Side-chain changes in a minibinder against a HIT domain-containing protein

The target is a HIT domain-containing protein from Candidatus Nealsonbacteria, possibly a single domain of it: MKKGFVNLKNARRGEYSKVIEEIQKTGKCPFCKENFKYHKKPIYKRRGSWLLTNNSWPYKNSETHLIILGEEHKENFSEITSKDLEAIRFLANWAIKKFKIKGGAVATRFGDTNYTGASVSHIHFHIISPQKKRSVNFPIG

The starting design is a 63-residue minibinder: GVDYSGLSKDDQKVARYNGELVKEAFEALQAAAAKNPDPNSPEYQEALDIFKERLEVYVMSLQ

Co-folded model of the target and the binder:
Amino acid sequence: MKKGFVNLKNARRGEYSKVIEEIQKTGKCPFCKENFKYHKKPIYKRRGSWLLTNNSWPYKNSETHLIILGEEHKENFSEITSKDLEAIRFLANWAIKKFKIKGGAVATRFGDTNYTGASVSHIHFHIISPQKKRSVNFPIG
Amino acid sequence: GVDYSGLSKDDQKVARYNGELVKEAFEALQAAAAKNPDPNSPEYQEALDIFKERLEVYVMSLQ
């Protein structure tokens, strides 16, 4: 088992740091199926082993910030199958229609979190739409 | 009580999960009220906000 699924250097103070520190102490992946329920976050939609939920700490200037994540722990994009992509596409399109998203981005970070800046190594896909006349930063690194 | 049979297999999983969150939030709201009956207390208002949010999403999952 890998030590730690959470990269504390990438967590920001006041955004992820307290929740991330608590999860780091357990050594458990916060997004794996058995652990997600402890976040007590409602699920908007499911497609197979993939789910759509809100982001508790939306990026600055976002109007909408949702997360698509799989129940299976995957970290690299090479592990994402065609069936996974079908589910991700379905959930993204469902969210766009349901939340009336006029435009935005679907983005993910994959691989070594020291390179990507991701706080959690479990791969997850962001759906982000900005507030009117604002921009949202999505740093990589 | 709620009949999920008209939902797809995936939608049933969502509804059952969200329903459990509502039950937990309702119990937390009742517990907050039992400890401090003031409905304006921060503790009660926080529990109420959580309950309302979870209920909204749960109702959405039934549609």

Every structure and binding outcome described here is computed rather than measured.

The site centers on a target loop, His39 to Ile43, and the strand that follows, Tyr44 to Arg47, with Phe36 and Lys98 contributed by helices. It mixes basic side chains with hydrophobic ones. The binder's first helix lies along this stretch, from Asp10 beside target Arg46 to Glu24 beside target Lys40. Its second helix adds contacts through Arg54, Val57 and Met60. Each design below modifies the best design so far, initially the starting sequence, and changes always refer to binder residues.

The first design combines Asp11→Ile, Lys13→Gln and Arg54→Tyr, and predicted binding is reduced. Ile11 cannot form the aspartate's salt bridge with target Lys45, and Gln13 only grazes target Arg46. Tyr54 retains the hydrogen bond to the target's Lys40 backbone and adds packing against Lys41 and Pro42. Binder Glu53 gains a salt bridge with target Lys41, but Asp10 loses its hydrogen bond to target Gly48. The losses at the start of the first helix seem to outweigh the gains, and the starting design stands.

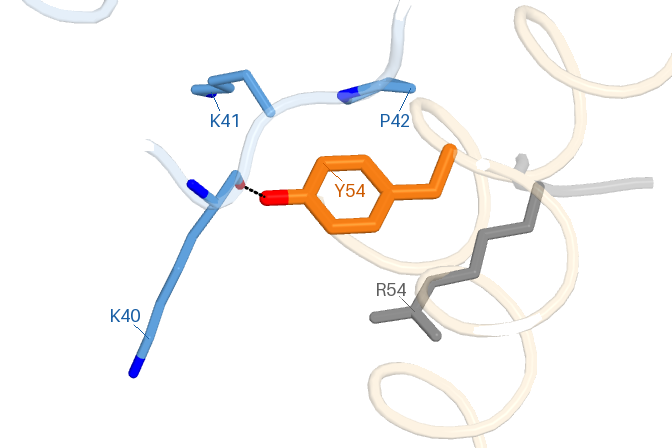
Arg54→Tyr beside target Lys40, Lys41 and Pro42, with the old side chain in gray, the new in orange and target residues in blue. Here and below, any dashes link polar atoms that lie close in one sampled model; the description keeps to bonds found in a majority of the models.

Asp10→Ala, Asp11→Phe and Asn18→His together give a large predicted loss. The model cannot place this binder reliably, so only the former contacts offer clues. Asp10 and Asn18 hydrogen-bonded to the target backbone at Gly48 and Ile43, and removing both aspartates probably weakens attraction to the basic strand.

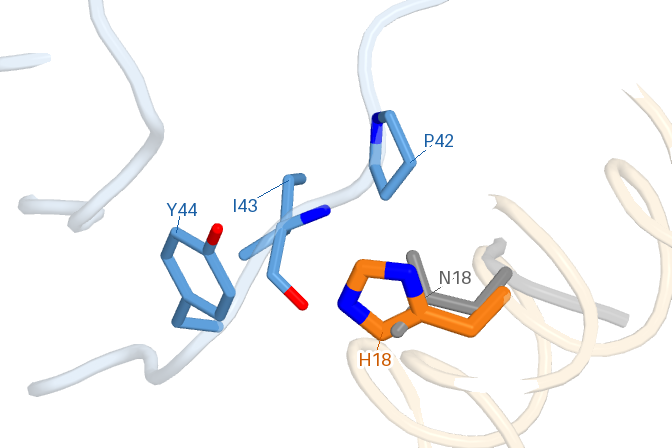
Asn18→His, overlaid on the earlier pose, near target Pro42, Ile43 and Tyr44.

With Asp10→Trp, Val14→Leu and Leu21→Gln, the binder is much less likely to bind, by the model. No dependable pose emerges. Val14 sat against target Ile43, Lys45 and Arg46, where leucine may fit poorly, while glutamine brings a polar group to Leu21's packing site on the target loop.

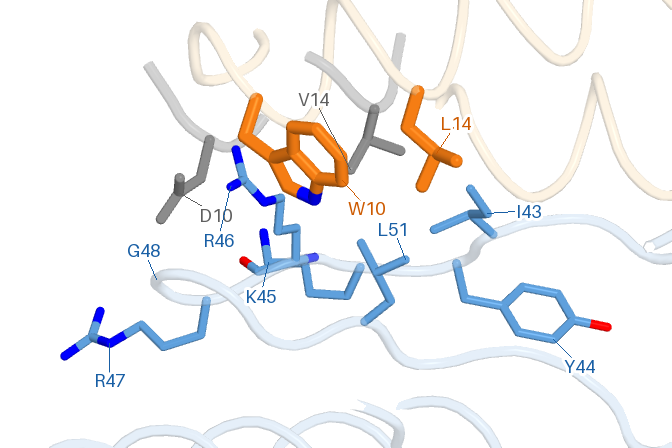
Asp10→Trp and Val14→Leu along target residues Ile43 to Gly48, with Leu51.

The combination Val14→Ile, Leu21→Trp and Val57→Ile is predicted to destabilize the complex severely, leaving its arrangement uncertain. All three positions stay hydrophobic but grow. Since Leu21 and Val57 both rested on target Pro42, crowding there is a plausible cause.

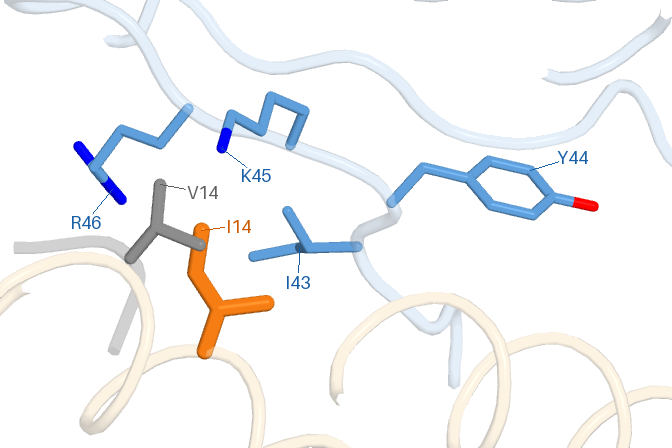
Val14→Ile beside target Ile43, Lys45 and Arg46.

Ser8→Asp, Asp10→Glu and Glu24→Ala yield what is expected to be a far weaker binder. Ser8, in a loop, had no lasting target contact, and position 10 keeps its charge. Alanine removes Glu24's salt bridge with target Lys40, a possible cause, though no reliable structure is available to check it.

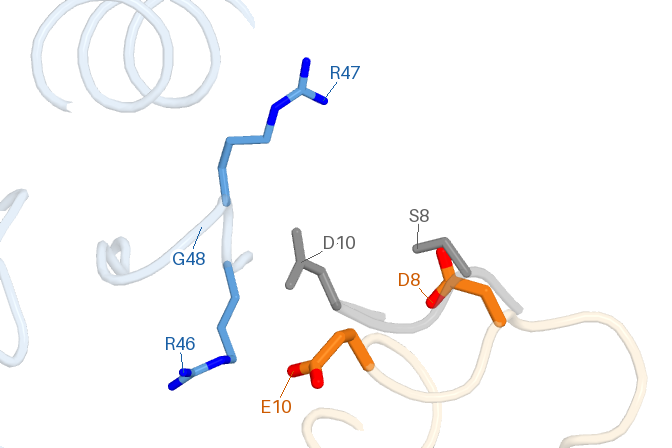
Asp10→Glu and Ser8→Asp, with target Arg46, Arg47 and Gly48.

After Asp11→Glu, Tyr17→Glu and Glu53→Val, predicted binding is sharply reduced and the binder finds no settled position. Glu53 only brushed target Asn54, whereas Tyr17 lay against target Phe36, Lys37, Pro42 and Ile43. A carboxylate is probably a poor substitute for a ring on this largely hydrophobic patch.

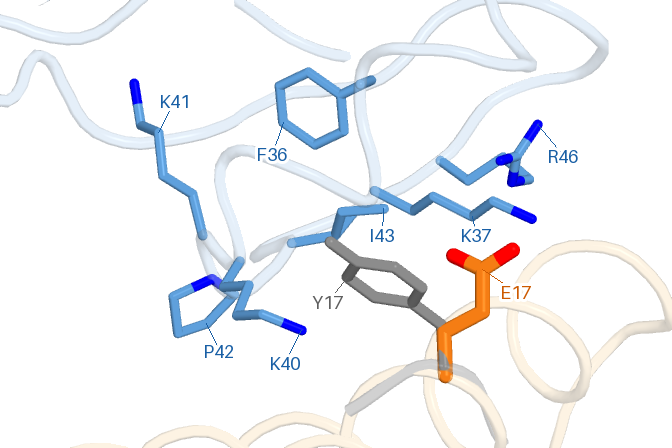
Tyr17→Glu, overlaid on the earlier pose, near target Phe36, Pro42 and Ile43.

Pairing Tyr17→Glu with Asp11→Asn and Arg54→Leu also brings a large predicted loss, with no trustworthy pose. Beyond the missing ring, neutral asparagine cannot form a salt bridge with target Lys45, and leucine's side chain cannot hydrogen-bond to the target's Lys40 backbone.

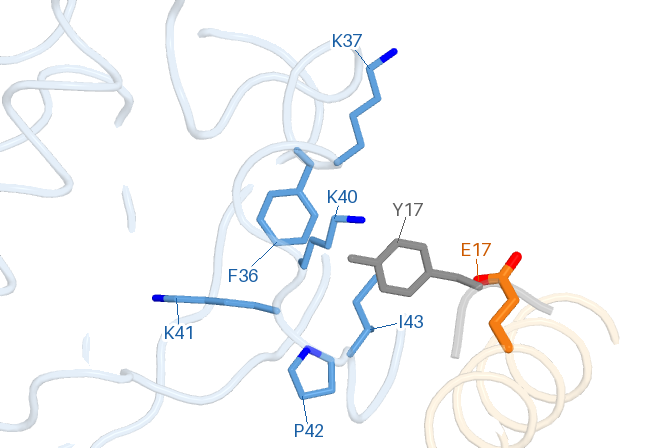
Tyr17→Glu with target Phe36, Lys37 and Lys40 to Ile43.

Asp10→Thr, Asp11→Lys and Met60→Gln are predicted to destabilize the complex greatly. Placement is unresolved, but in the original pose Lys11 would face target Lys45, turning attraction into likely repulsion. Glutamine also offers less hydrophobic surface than Met60 presented to target Tyr44 and Lys98.

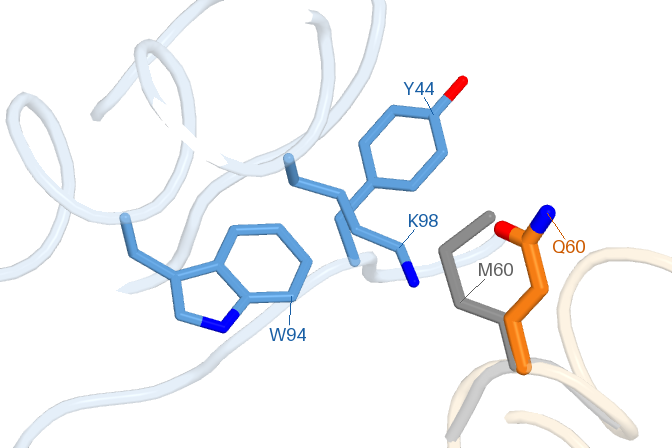
Met60→Gln, overlaid on the earlier pose, near target Tyr44, Trp94 and Lys98.

A design carrying Val14→Thr, Tyr17→Arg and Glu24→Arg is far less likely to bind, by the model, and docks in no convincing way. Two new arginines approach an already basic site, one replacing the partner of target Lys40. Threonine keeps valine's shape but adds a hydroxyl where Val14 met target Ile43.

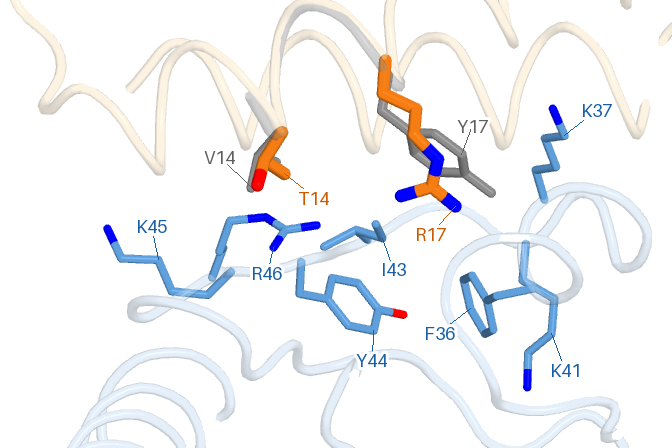
Tyr17→Arg and Val14→Thr, overlaid on the earlier pose, near target Phe36, Ile43 and Lys45.

For Tyr17→Phe, Leu21→Gln and Glu24→Asp, the predicted loss is large. Phenylalanine keeps the ring without its hydroxyl, glutamine makes position 21 polar, and the shorter aspartate may fall short of target Lys40. Without a credible pose, these effects cannot be separated.

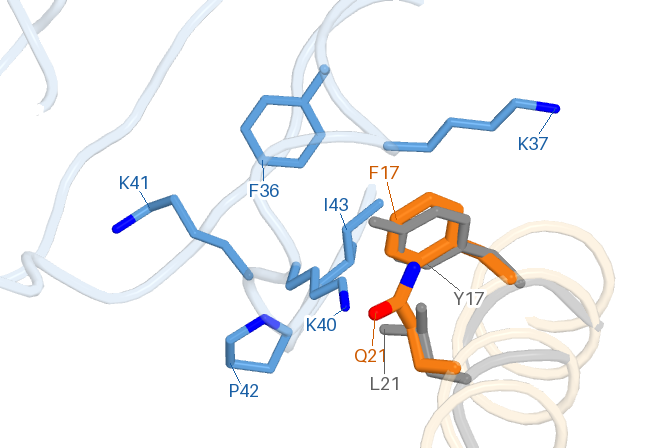
Tyr17→Phe and Leu21→Gln beside target Phe36 and Lys40 to Ile43.

Lys13→Leu, Leu21→Arg and Met60→Glu produce what is expected to be a weaker binder. Its pose is different. Leu13 meets target Tyr44 rather than Arg46, and Arg21 leaves the target loop for a salt bridge and backbone hydrogen bond with target Glu63. Glu60 just skims target Lys100. The new polar contacts apparently do not repay the loss of the original arrangement.

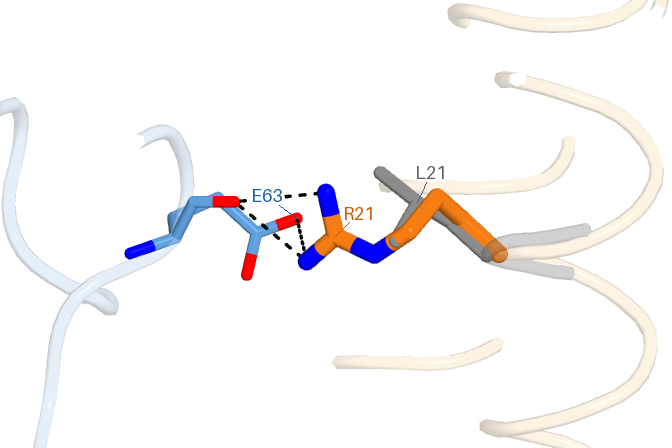
Leu21→Arg with target Glu63, the old binder overlaid on the new pose.

With Tyr17→Asn, Leu21→Ala and Glu24→Tyr, predicted binding is greatly reduced, and no clear binding mode remains. The two smaller residues presumably leave gaps around target Pro42, and tyrosine lacks the charge that paired with target Lys40.

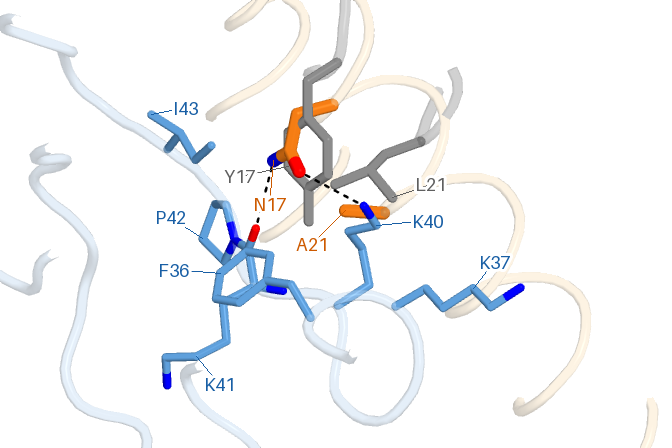
Tyr17→Asn and Leu21→Ala near target Phe36, Lys40, Pro42 and Ile43.

Val14→Ile, Glu53→Trp and Met60→Arg lead to a steep predicted loss and an undetermined pose. Arg60 would put positive charge beside target Lys98, and Trp53 trades an acid for bulk. Position 14 may also have little spare room, although no design isolates that effect.

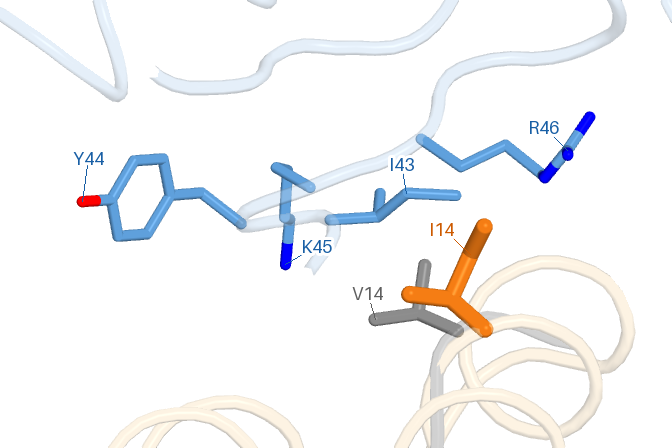
Val14→Ile, overlaid on the earlier pose, beside target Ile43 to Arg46.

Together, Asp10→Thr, Leu21→Ile and Arg54→Trp make the design much less likely to bind, by the model, which offers no firm placement. Threonine removes an acid near target Arg46 and Arg47. Isoleucine's branching and tryptophan's bulk could both disturb the fit around target Lys40.

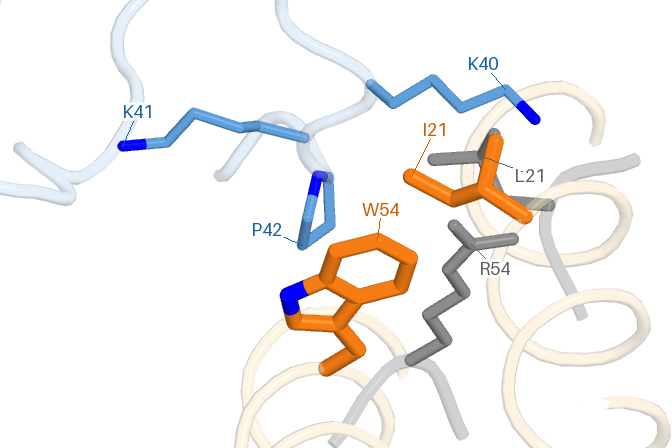
Leu21→Ile and Arg54→Trp beside target Lys40, Lys41 and Pro42.

Asp11→Glu, Glu53→Asp and Arg54→Asn are predicted to destabilize the complex markedly, and the pose is again unreliable. Both acids keep their charge, so reach may matter here. Asn54 is probably too short to reproduce arginine's hydrogen bond to the target's Lys40 backbone.

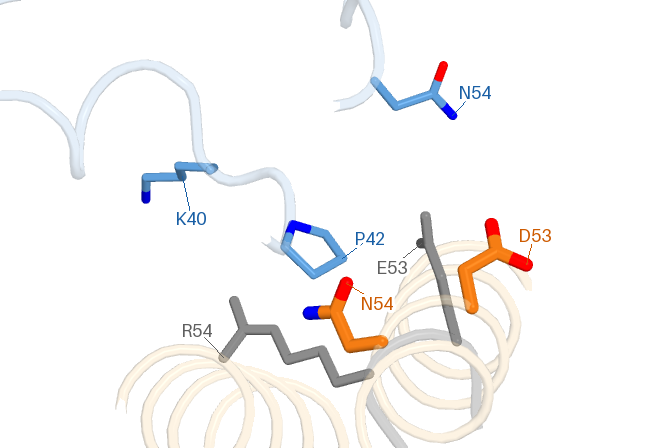
Arg54→Asn and Glu53→Asp near target Lys40, Pro42 and Asn54.

The set Tyr17→Asp, Asn18→Gln and Glu24→Arg gives what is expected to be a much weaker binder, with no well-defined complex. It removes the ring beside target Phe36, lengthens the amide that bonded to target Ile43, and reverses the charge facing target Lys40. The starting design is still the best design so far.

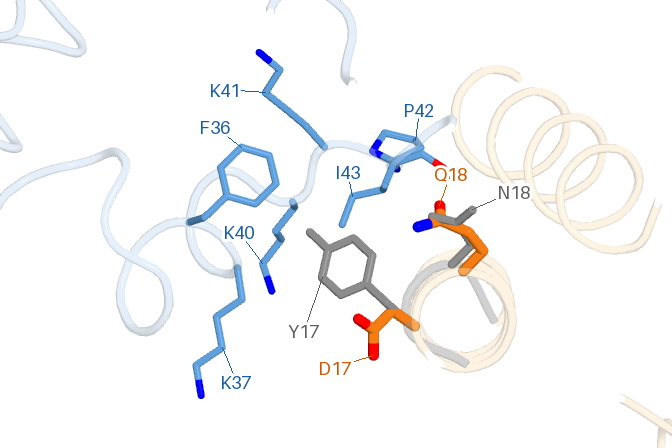
Tyr17→Asp and Asn18→Gln, overlaid on the earlier pose, near target Phe36, Pro42 and Ile43.

With Lys13→Trp, Tyr17→Phe and Lys35→Ala, predicted binding is improved. Where Lys13 touched only target Arg46, Trp13 also covers Ile43 and Leu51. Phe17 keeps contact with target Phe36 and Ile43, but gives up Lys37, Pro42 and the hydrogen bond to the Lys41 backbone. Ala35, like the lysine before it, makes no sustained target contact. Binder Asp10 and Glu53 gain salt bridges with target Arg46 and Lys41, respectively.

Broader hydrophobic burial and the removal of two positive charges may both help. Tyr17→Phe also appeared in a design with a large predicted loss, so its effect must be judged with its companions. All three changes are carried forward.

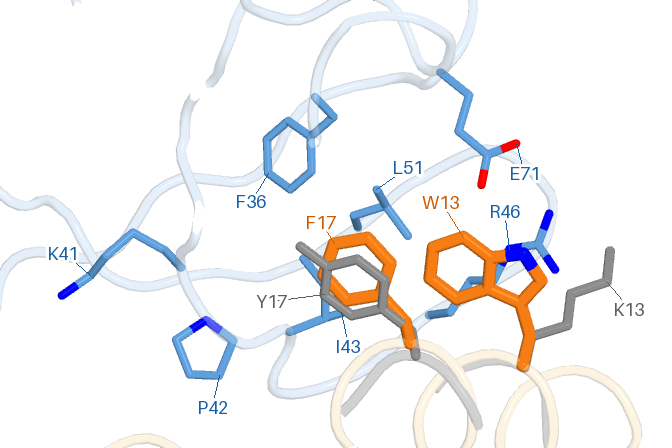
Tyr17→Phe and Lys13→Trp with target Phe36, Ile43, Arg46 and Leu51.

Asp10→Glu, Ala25→Gly and Asp49→Ala, added to that sequence, bring a predicted gain. Glu10 keeps the contact with target Arg46 and the hydrogen bond to the Gly48 backbone, and extends to Arg47, but loses the salt bridge with Arg46. Positions 25 and 49 have no persistent target contact before or after. These contacts do not clearly explain the gain, and Asp10→Glu earlier accompanied a large predicted loss. This becomes the best design so far.

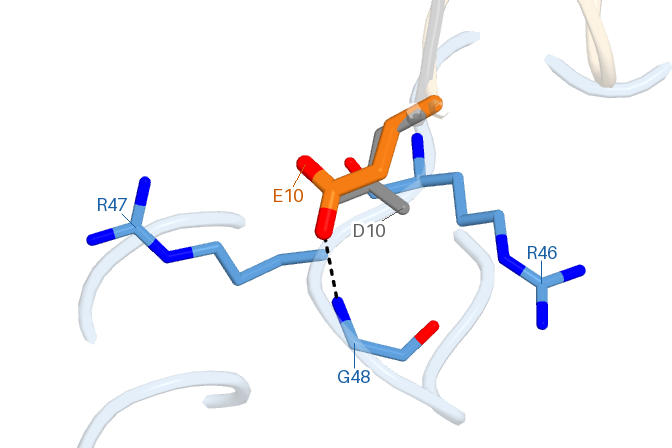
Asp10→Glu beside target Arg46, Arg47 and Gly48.

Trp13→Glu, Phe17→Leu and Met60→Asp reduce predicted binding drastically, and the model no longer positions the binder with confidence. Both rings around target Ile43 disappear, including the one that now also reached target His39, and Met60 can no longer lie along target Lys98. Added negative charge seems unable to replace this packing, and the changes are dropped.

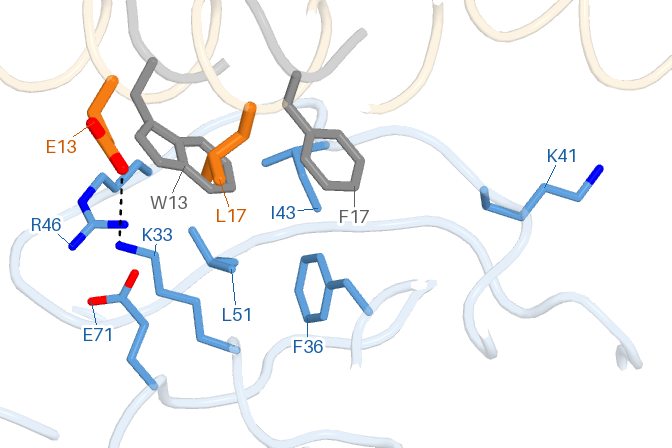
Trp13→Glu and Phe17→Leu near target Phe36, Ile43, Arg46 and Leu51.

The best design overall therefore carries Asp10→Glu, Lys13→Trp, Tyr17→Phe, Ala25→Gly, Lys35→Ala and Asp49→Ala. It has a confidently modelled interface and is expected to be a much stronger binder than the start.

Its sequence is: GVDYSGLSKEDQWVARFNGELVKEGFEALQAAAAANPDPNSPEYQEALAIFKERLEVYVMSLQ

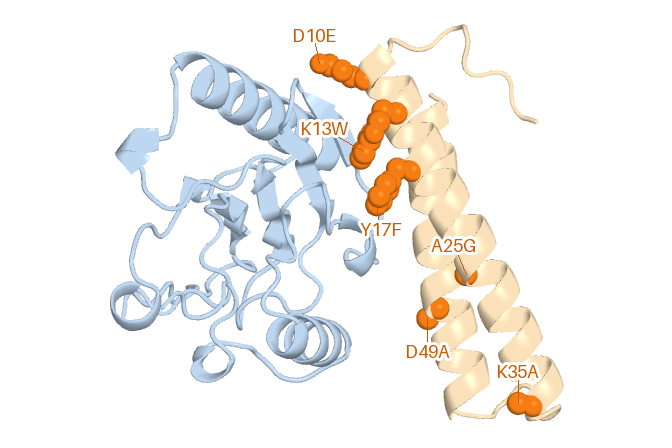
The final complex, with the target in pale blue, the binder in pale orange and side chains that differ from the start as orange spheres.

Because every design changes several residues at once, the preferences of this target are inferences. The predictions favor aromatic side chains at binder positions 13 and 17, covering target Ile43 and its neighbors Leu51 and Phe36. They favor modest hydrophobic residues elsewhere: Val14 on the target strand, Leu21 and Val57 around target Pro42, and Met60 against target Lys98.

Around this core they favor acids, with binder Glu10 beside target Arg46 and Arg47, and Asp11, Glu24 and Glu53 paired with target Lys45, Lys40 and Lys41. Binder Glu10, Asn18 and Arg54 also hydrogen-bond to the target backbone at Gly48, Ile43 and Lys40. The predictions argue against positive charge at binder positions 11, 24 and 60, non-aromatic residues at 17, and extra bulk or polarity at 14 and 21.